Engineer: What surface does the binder cover on this putative pre-16S rRNA nuclease from unclassified Candidatus Peregrinibacteria? The binder is a 65-residue minibinder.

Target sequence: MSLPNKGKILSLDLGTKRTGVALSDPSQRVAFPRDEIEHDSLESLIESLSVIIESEKVVGILVGLPLTLSGTESEQTRIAKEYSGKISEHFNLPIDSMDERFTTQEALKKMQSKTVDSDVAQILLVHYLC

Starting binder: MKDRFLAINSKDLAKELIEYLKKMFPDDDFEIFEEGGNFFIAYFGDYDPDEIEEVIEDVLERRQQ

A model of the two together, with the target as the first chain:
């Protein structure tokens, strides 16, 4: 299901302990970075997301899908799908996913933010909004 | 200070934004690069990220008129 074409889209790079976060402007032309969310459970992640979704009036969520280079699923892929489903159910918002594989590597080399998961979320978001 | 980036999906918008940012924040450095058909503005210096975002939102609102 595609996301709304107006309003702020929240982009997530889901990890087990840290989630990268980016947010679009309402016209969906610019992606802004946000601070990473540190979490020790899906429940704590959802609590942090609730604050952002309410305050920013988020209308849709984009989640990166960490497929292997051959396009197959890994354990990280399964976790991302499981978390995405529960996040979608909890917030009752449209959610979509995007293949992370080859779209982020060259931009990350130029951005100098070597380990910041929010850079990944930002790159995915701007690529999705194109 | 940690580097921040703006990611923009339009060449014309990116050009307008970097020019406006340089005008509003003359003591800061801004660099732009293109990757995958999108544009990234890196901004460096001692600035408030919230102030940068307000400037960007003002430009975006003017373009919507």

Analyst: It covers an exposed strand, V30 to P33, the loops at either end, and neighboring helices bearing A107, M111, I123 and V126. The binder's first strand pairs with that target strand, its other strands face the helices, and its second helix lies over V30 and F32. All structures and binding effects here, however plausible, are predictions rather than measurements.

Engineer: What happens with L17V and F40E in the binder?

Analyst: The candidate ranks far lower, with no reliable docking. L17 only grazes the target's V30, but F40 rests against its I123 and V126. Putting a charge on that hydrophobic patch is probably costly, though the first swap may contribute.

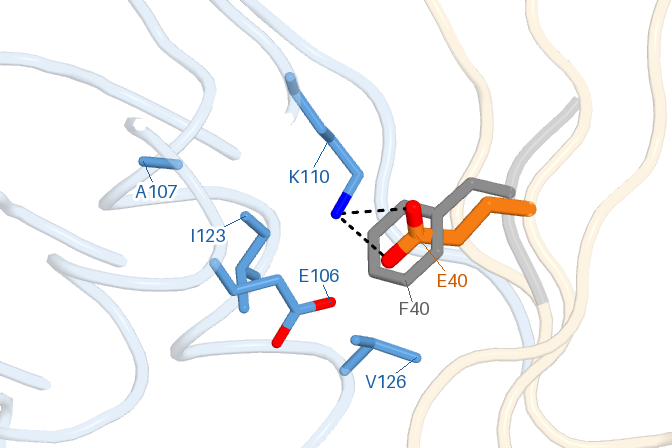
F40E near the target's I123 and V126, with the old side chain gray, the new one orange and target residues blue. The close-ups each come from a single predicted structure, whose polar contacts are dashed; some don't hold up in repeat predictions, and the text doesn't count them.

Engineer: And A7D with N9Q?

Analyst: These are predicted to impair binding severely, leaving the binder's placement uncertain. A7 sits in the pairing strand against the target's Q122 and V126, while N9 hydrogen-bonds to the backbone of its Q28 and R29. Aspartate could be hard to bury, and glutamine may overreach.

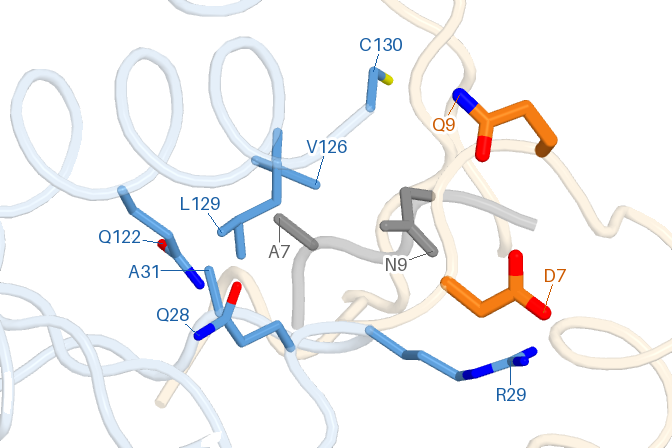
A7D and N9Q, laid onto the earlier design's pose, near the target's Q28, R29, Q122 and V126.

Engineer: How about N9T and E35A?

Analyst: The modelled interaction gets stronger, and this candidate becomes the incumbent. In the loop after the first strand, T9 gives up the bond to the target's Q28 but bonds to R29's backbone and reaches L129 and C130. Threonine's hydroxyl and methyl seem suited to this mixed surface. A35 keeps contact with the target's E106 and A107, perhaps easing repulsion from E106. Either swap could be responsible.

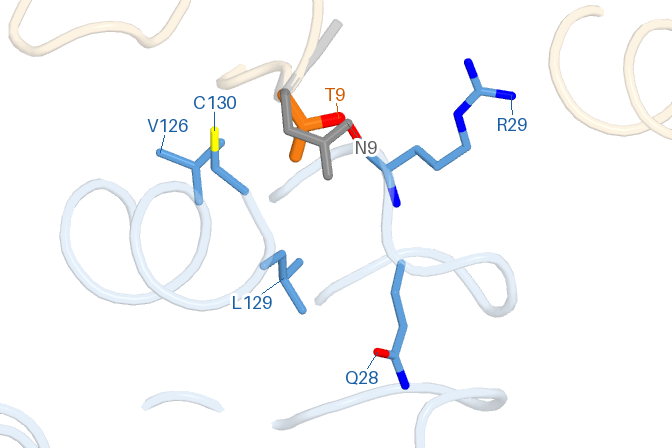
N9T beside the target's Q28, R29, L129 and C130.

Engineer: What do A7V and L60I do to that incumbent?

Analyst: They are strongly disfavored by the calculation. Both positions keep their partners, yet T9 loses the target's L129, E34 its backbone bond to K110, and N38 its contact with V126. Valine's extra bulk may nudge the binder's sheet away from the target's helices.

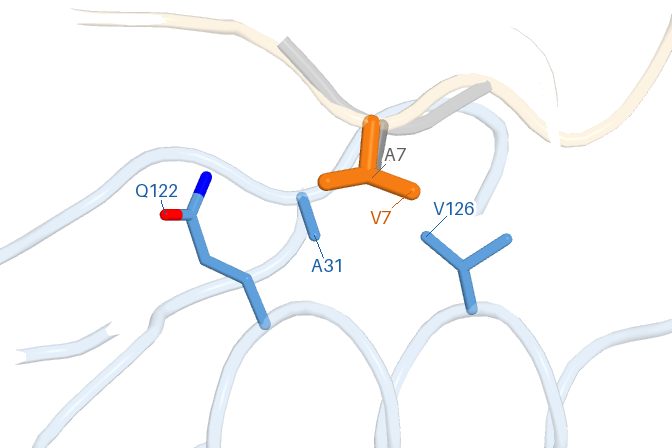
A7V among the target's A31, Q122 and V126.

Engineer: Suppose the swaps are R4I and F33L.

Analyst: That ranks lower. The binder's R4 lies along the target's P33 and forms a salt bridge with D35, while the binder's F33 meets K110 and M111. Neither replacement holds a lasting contact, suggesting that charge, reach or both matter.

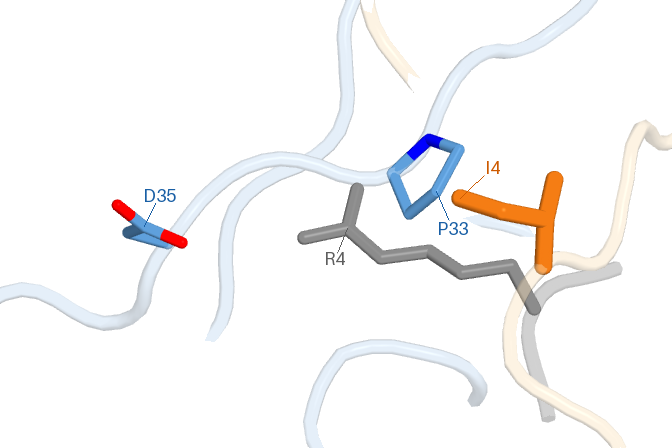
R4I next to the target's P33 and D35.

Engineer: What about E34Q with I56V?

Analyst: The pair is computed to be favorable and is carried forward. Q34, in the second strand, retains the backbone bond to the target's K110, and V56, in the second helix, still sits on V30 and F32. One swap removes a charge and the other a methyl group, but the unchanged contacts don't explain the gain.

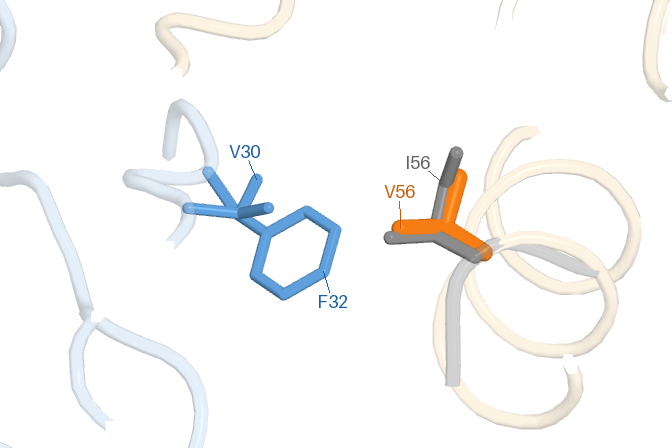
I56V over the target's V30 and F32.

Engineer: How do F40R and E53L fare?

Analyst: They rank much lower, and no dependable complex emerges. In the incumbent, F40 nestles among the target's A107, M111 and I123, an unpromising place for arginine's charge. Leucine at 53 also cannot make glutamate's salt bridge with the target's R34.

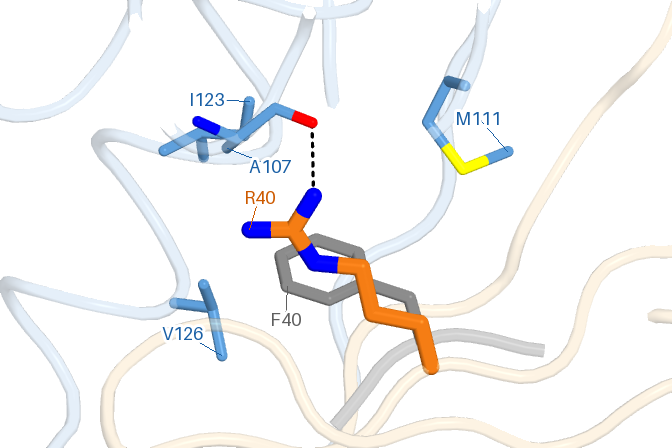
F40R facing the target's A107, M111, I123 and V126.

Engineer: And E57Y with L60E, both in the second helix?

Analyst: This is predicted to improve binding, giving a new incumbent. E57 merely brushes the target's F32, whereas Y57 spreads across D25, P26 and F32, and the binder's Y47 now meets P33. E60 forfeits leucine's contacts with the target's D25, R29 and V30 and puts a like charge near D25. Tyrosine's broad ring plausibly outweighs that, though neither swap is tested alone.

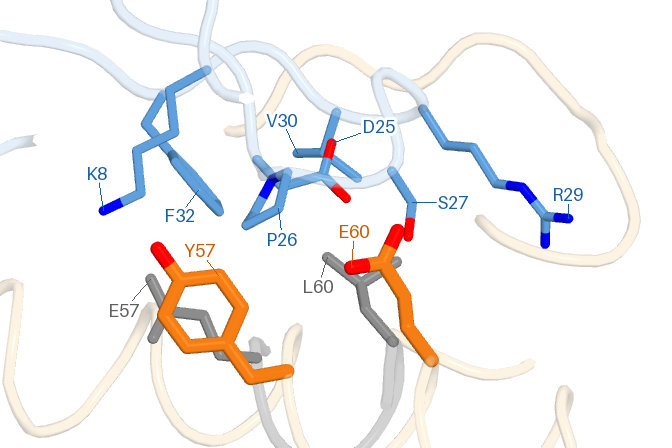
L60E and E57Y near the target's D25, P26, R29, V30 and F32.

Engineer: What follows from I8P and E53D?

Analyst: The modelled interaction gets much weaker. I8 presses against the target's V30, which proline only skims, and proline's constrained backbone may distort the pairing strand. D53 preserves the contacts with the target's F32 and R34, but the binder's R4 and Y47 both lose their fit against P33.

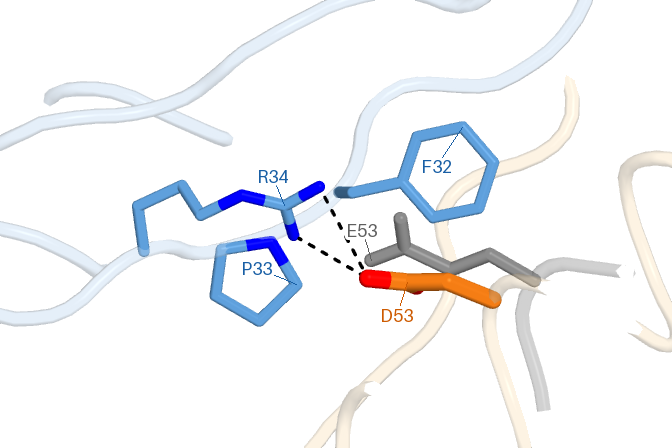
E53D beside the target's F32, P33 and R34.

Engineer: Take A7L and L17A.

Analyst: The calculation heavily disfavors them and finds no trustworthy arrangement. Leucine probably overfills alanine's space by the target's Q122 and V126. L17 hardly meets the target, so shrinking it might instead loosen the binder's own core.

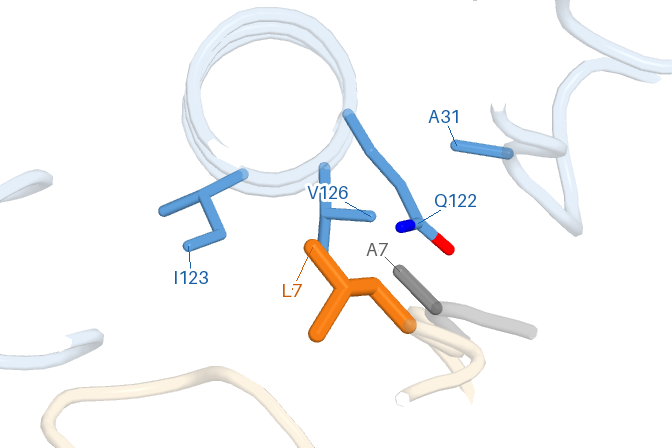
A7L amid the target's A31, Q122, I123 and V126.

Engineer: How does the candidate with F33M and Y47W compare?

Analyst: It ranks below the incumbent. Methionine trades the ring's contact with the target's K110 for one with M111, while tryptophan, in a binder loop, fails to hold tyrosine's place on P33. Hydrophobic character alone seems insufficient.

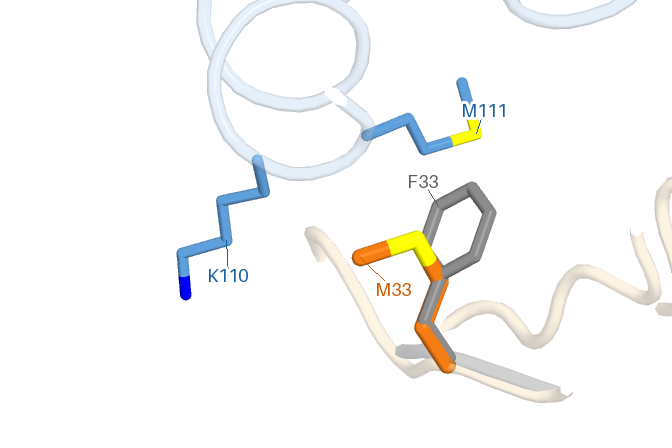
F33M alongside the target's K110 and M111.

Engineer: What about R4M and F5L, neighbors in the first strand?

Analyst: They are computed to be highly unfavorable. M4 abandons the target's P33 and D35 for M111, Q122 and I123. L5 loses phenylalanine's contact with M111 and its backbone bond to Q122. That exchange of sides suggests this end of the strand has rearranged.

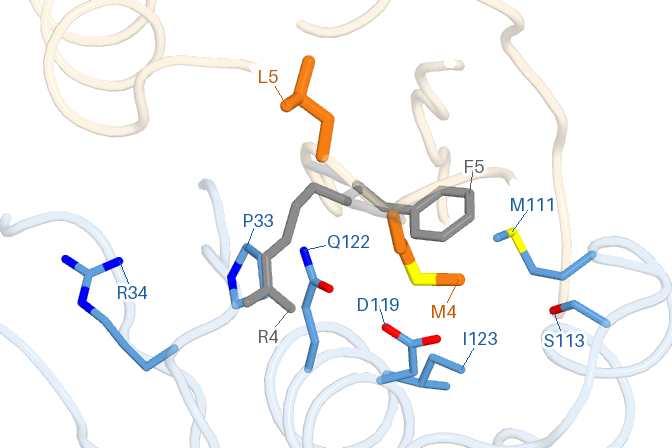
R4M and F5L among the target's P33, M111, Q122 and I123.

Engineer: And T9P with E53R?

Analyst: Predicted binding is greatly impaired. Proline still touches the target's L129 and C130, but the hydrogen bonds to R29 vanish, consistent with its lacking both a backbone NH and a hydroxyl. R53 stays on the target's F32 but loses the salt bridge to R34, whose charge it now shares.

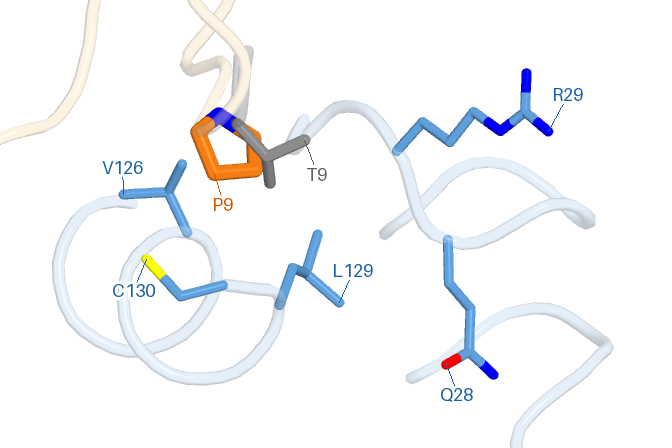
T9P near the target's R29, V126, L129 and C130.

Engineer: What comes of F5Y and E53Q?

Analyst: The modelled interaction weakens. Y5 keeps phenylalanine's contacts and adds a hydrogen bond to the backbone of the target's Q112. Neutral Q53 remains against the target's F32 without bridging to R34, a loss that may outweigh the new bond.

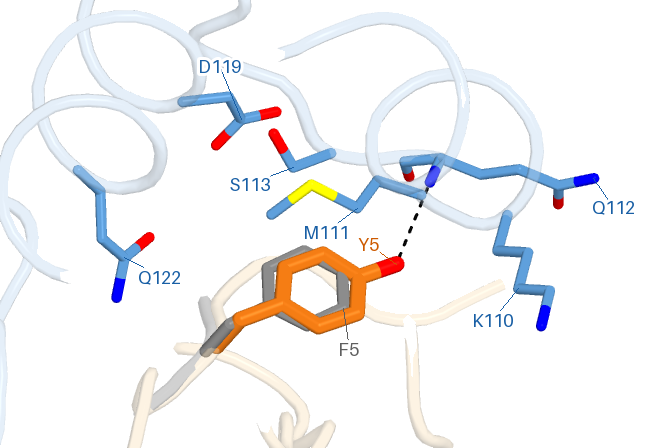
F5Y by the target's M111, Q112 and Q122.

Engineer: Consider I8V with E53D.

Analyst: This candidate ranks lower, although V8 still meets the target's V30 and D53 its F32 and R34. Shorter side chains may fit less snugly, but the contacts don't settle it. The drop is smaller than with I8P and the same aspartate, so valine appears better tolerated than proline.

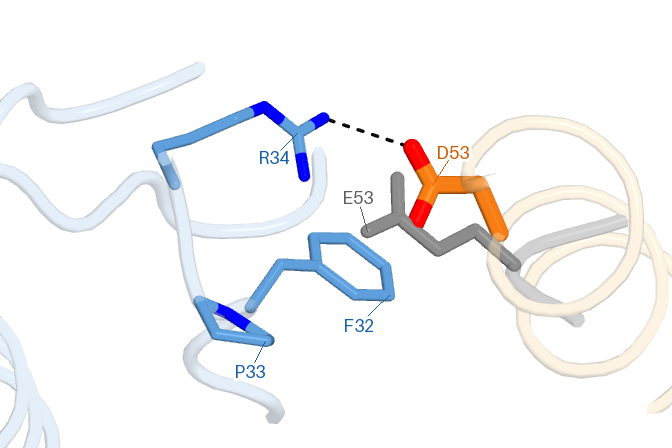
E53D against the target's F32, P33 and R34.

Engineer: How about R4K and E60S?

Analyst: Together they are sharply disfavored by the calculation. S60 replaces the like-charge encounter with a hydrogen bond to the target's D25 and adds a backbone bond to R29. K4, however, only grazes the target's P33 and D35. Losing arginine's longer reach and forked tip is the likelier cause, despite the conserved charge.

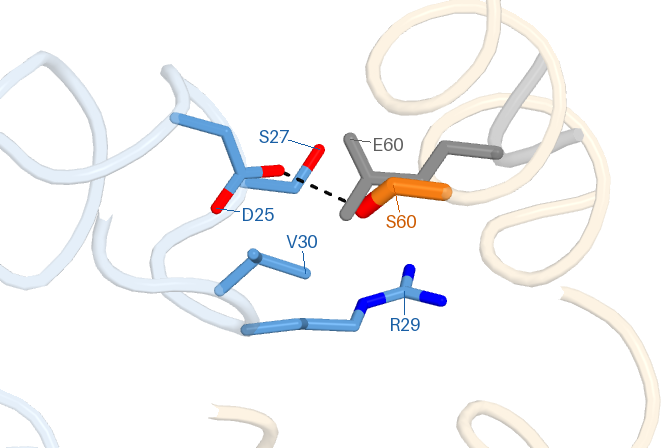
E60S near the target's D25, S27, R29 and V30.

Engineer: What do G36N and Y57L give?

Analyst: They are predicted to impair binding. In its loop, N36 keeps glycine's backbone bond to the target's E106 and adds a further hydrogen bond and close contact there. But L57 loses the target's F32 and scarcely reaches D25 and P26, which supports a role for tyrosine's ring.

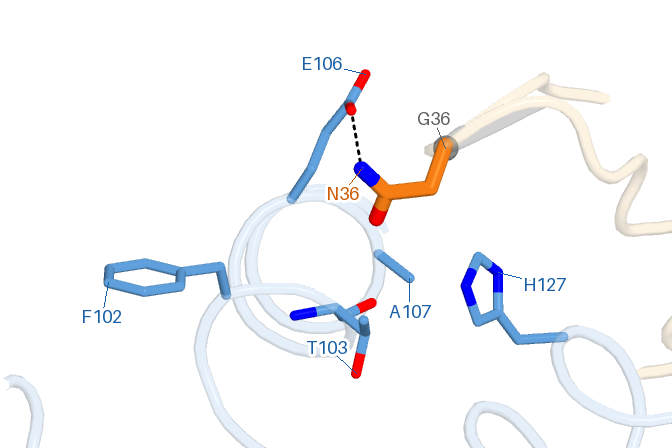
G36N beside the target's T103, E106 and A107.

Engineer: And A7V with E60I?

Analyst: The modelled interaction is far weaker. I60 rests against the target's D25 without a competing charge, and V7 keeps alanine's partners, but again T9 loses L129 and binder residue 34 loses its bond to K110. Crowding by valine is a reasonable inference, although both candidates with V7 also carry I60.

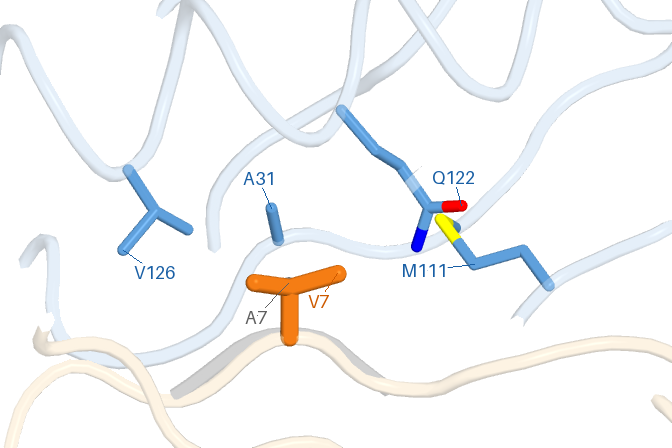
A7V near the target's A31, M111, Q122 and V126.

Engineer: Which design comes out best overall?

Analyst: The incumbent carrying N9T, E34Q, E35A, I56V, E57Y and L60E. It ranks far above the start, with a confidently predicted interface.

Final binder: MKDRFLAITSKDLAKELIEYLKKMFPDDDFEIFQAGGNFFIAYFGDYDPDEIEEVVYDVEERRQQ

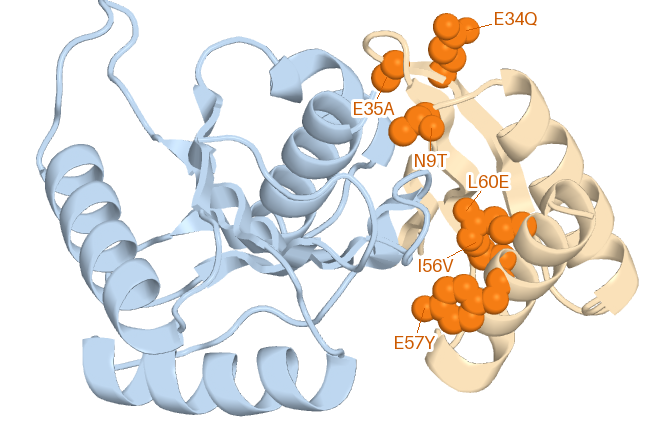
The whole final complex, with the target pale blue, the binder pale orange and side chains that differ from the start as orange spheres.

Engineer: So what does this target want from a binder?

Analyst: With the caveat that every swap comes paired, the predictions favor a strand bonded to the backbone of the target's R29 and A31. In the binder, that goes with a small alanine at 7, isoleucine at 8 against V30, and threonine at 9 reaching L129 and C130.

They favor phenylalanines at binder positions 5, 33 and 40 over the target's K110, M111 and I123, with uncharged Q34 and A35 nearby. On the other flank, the binder's V56 and Y57 cover the target's F32, and Y47 meets P33. Salt bridges complete the edge, from binder R4 to target D35 and from binder E53 to target R34.

The calculation disfavors candidates with bulk or charge at 7, proline at 8 or 9, charge at 40, or either salt bridge removed. The binder's E60 and R63 still sit near like charges, the target's D25 and R29, so the predicted best is not necessarily ideal at every position.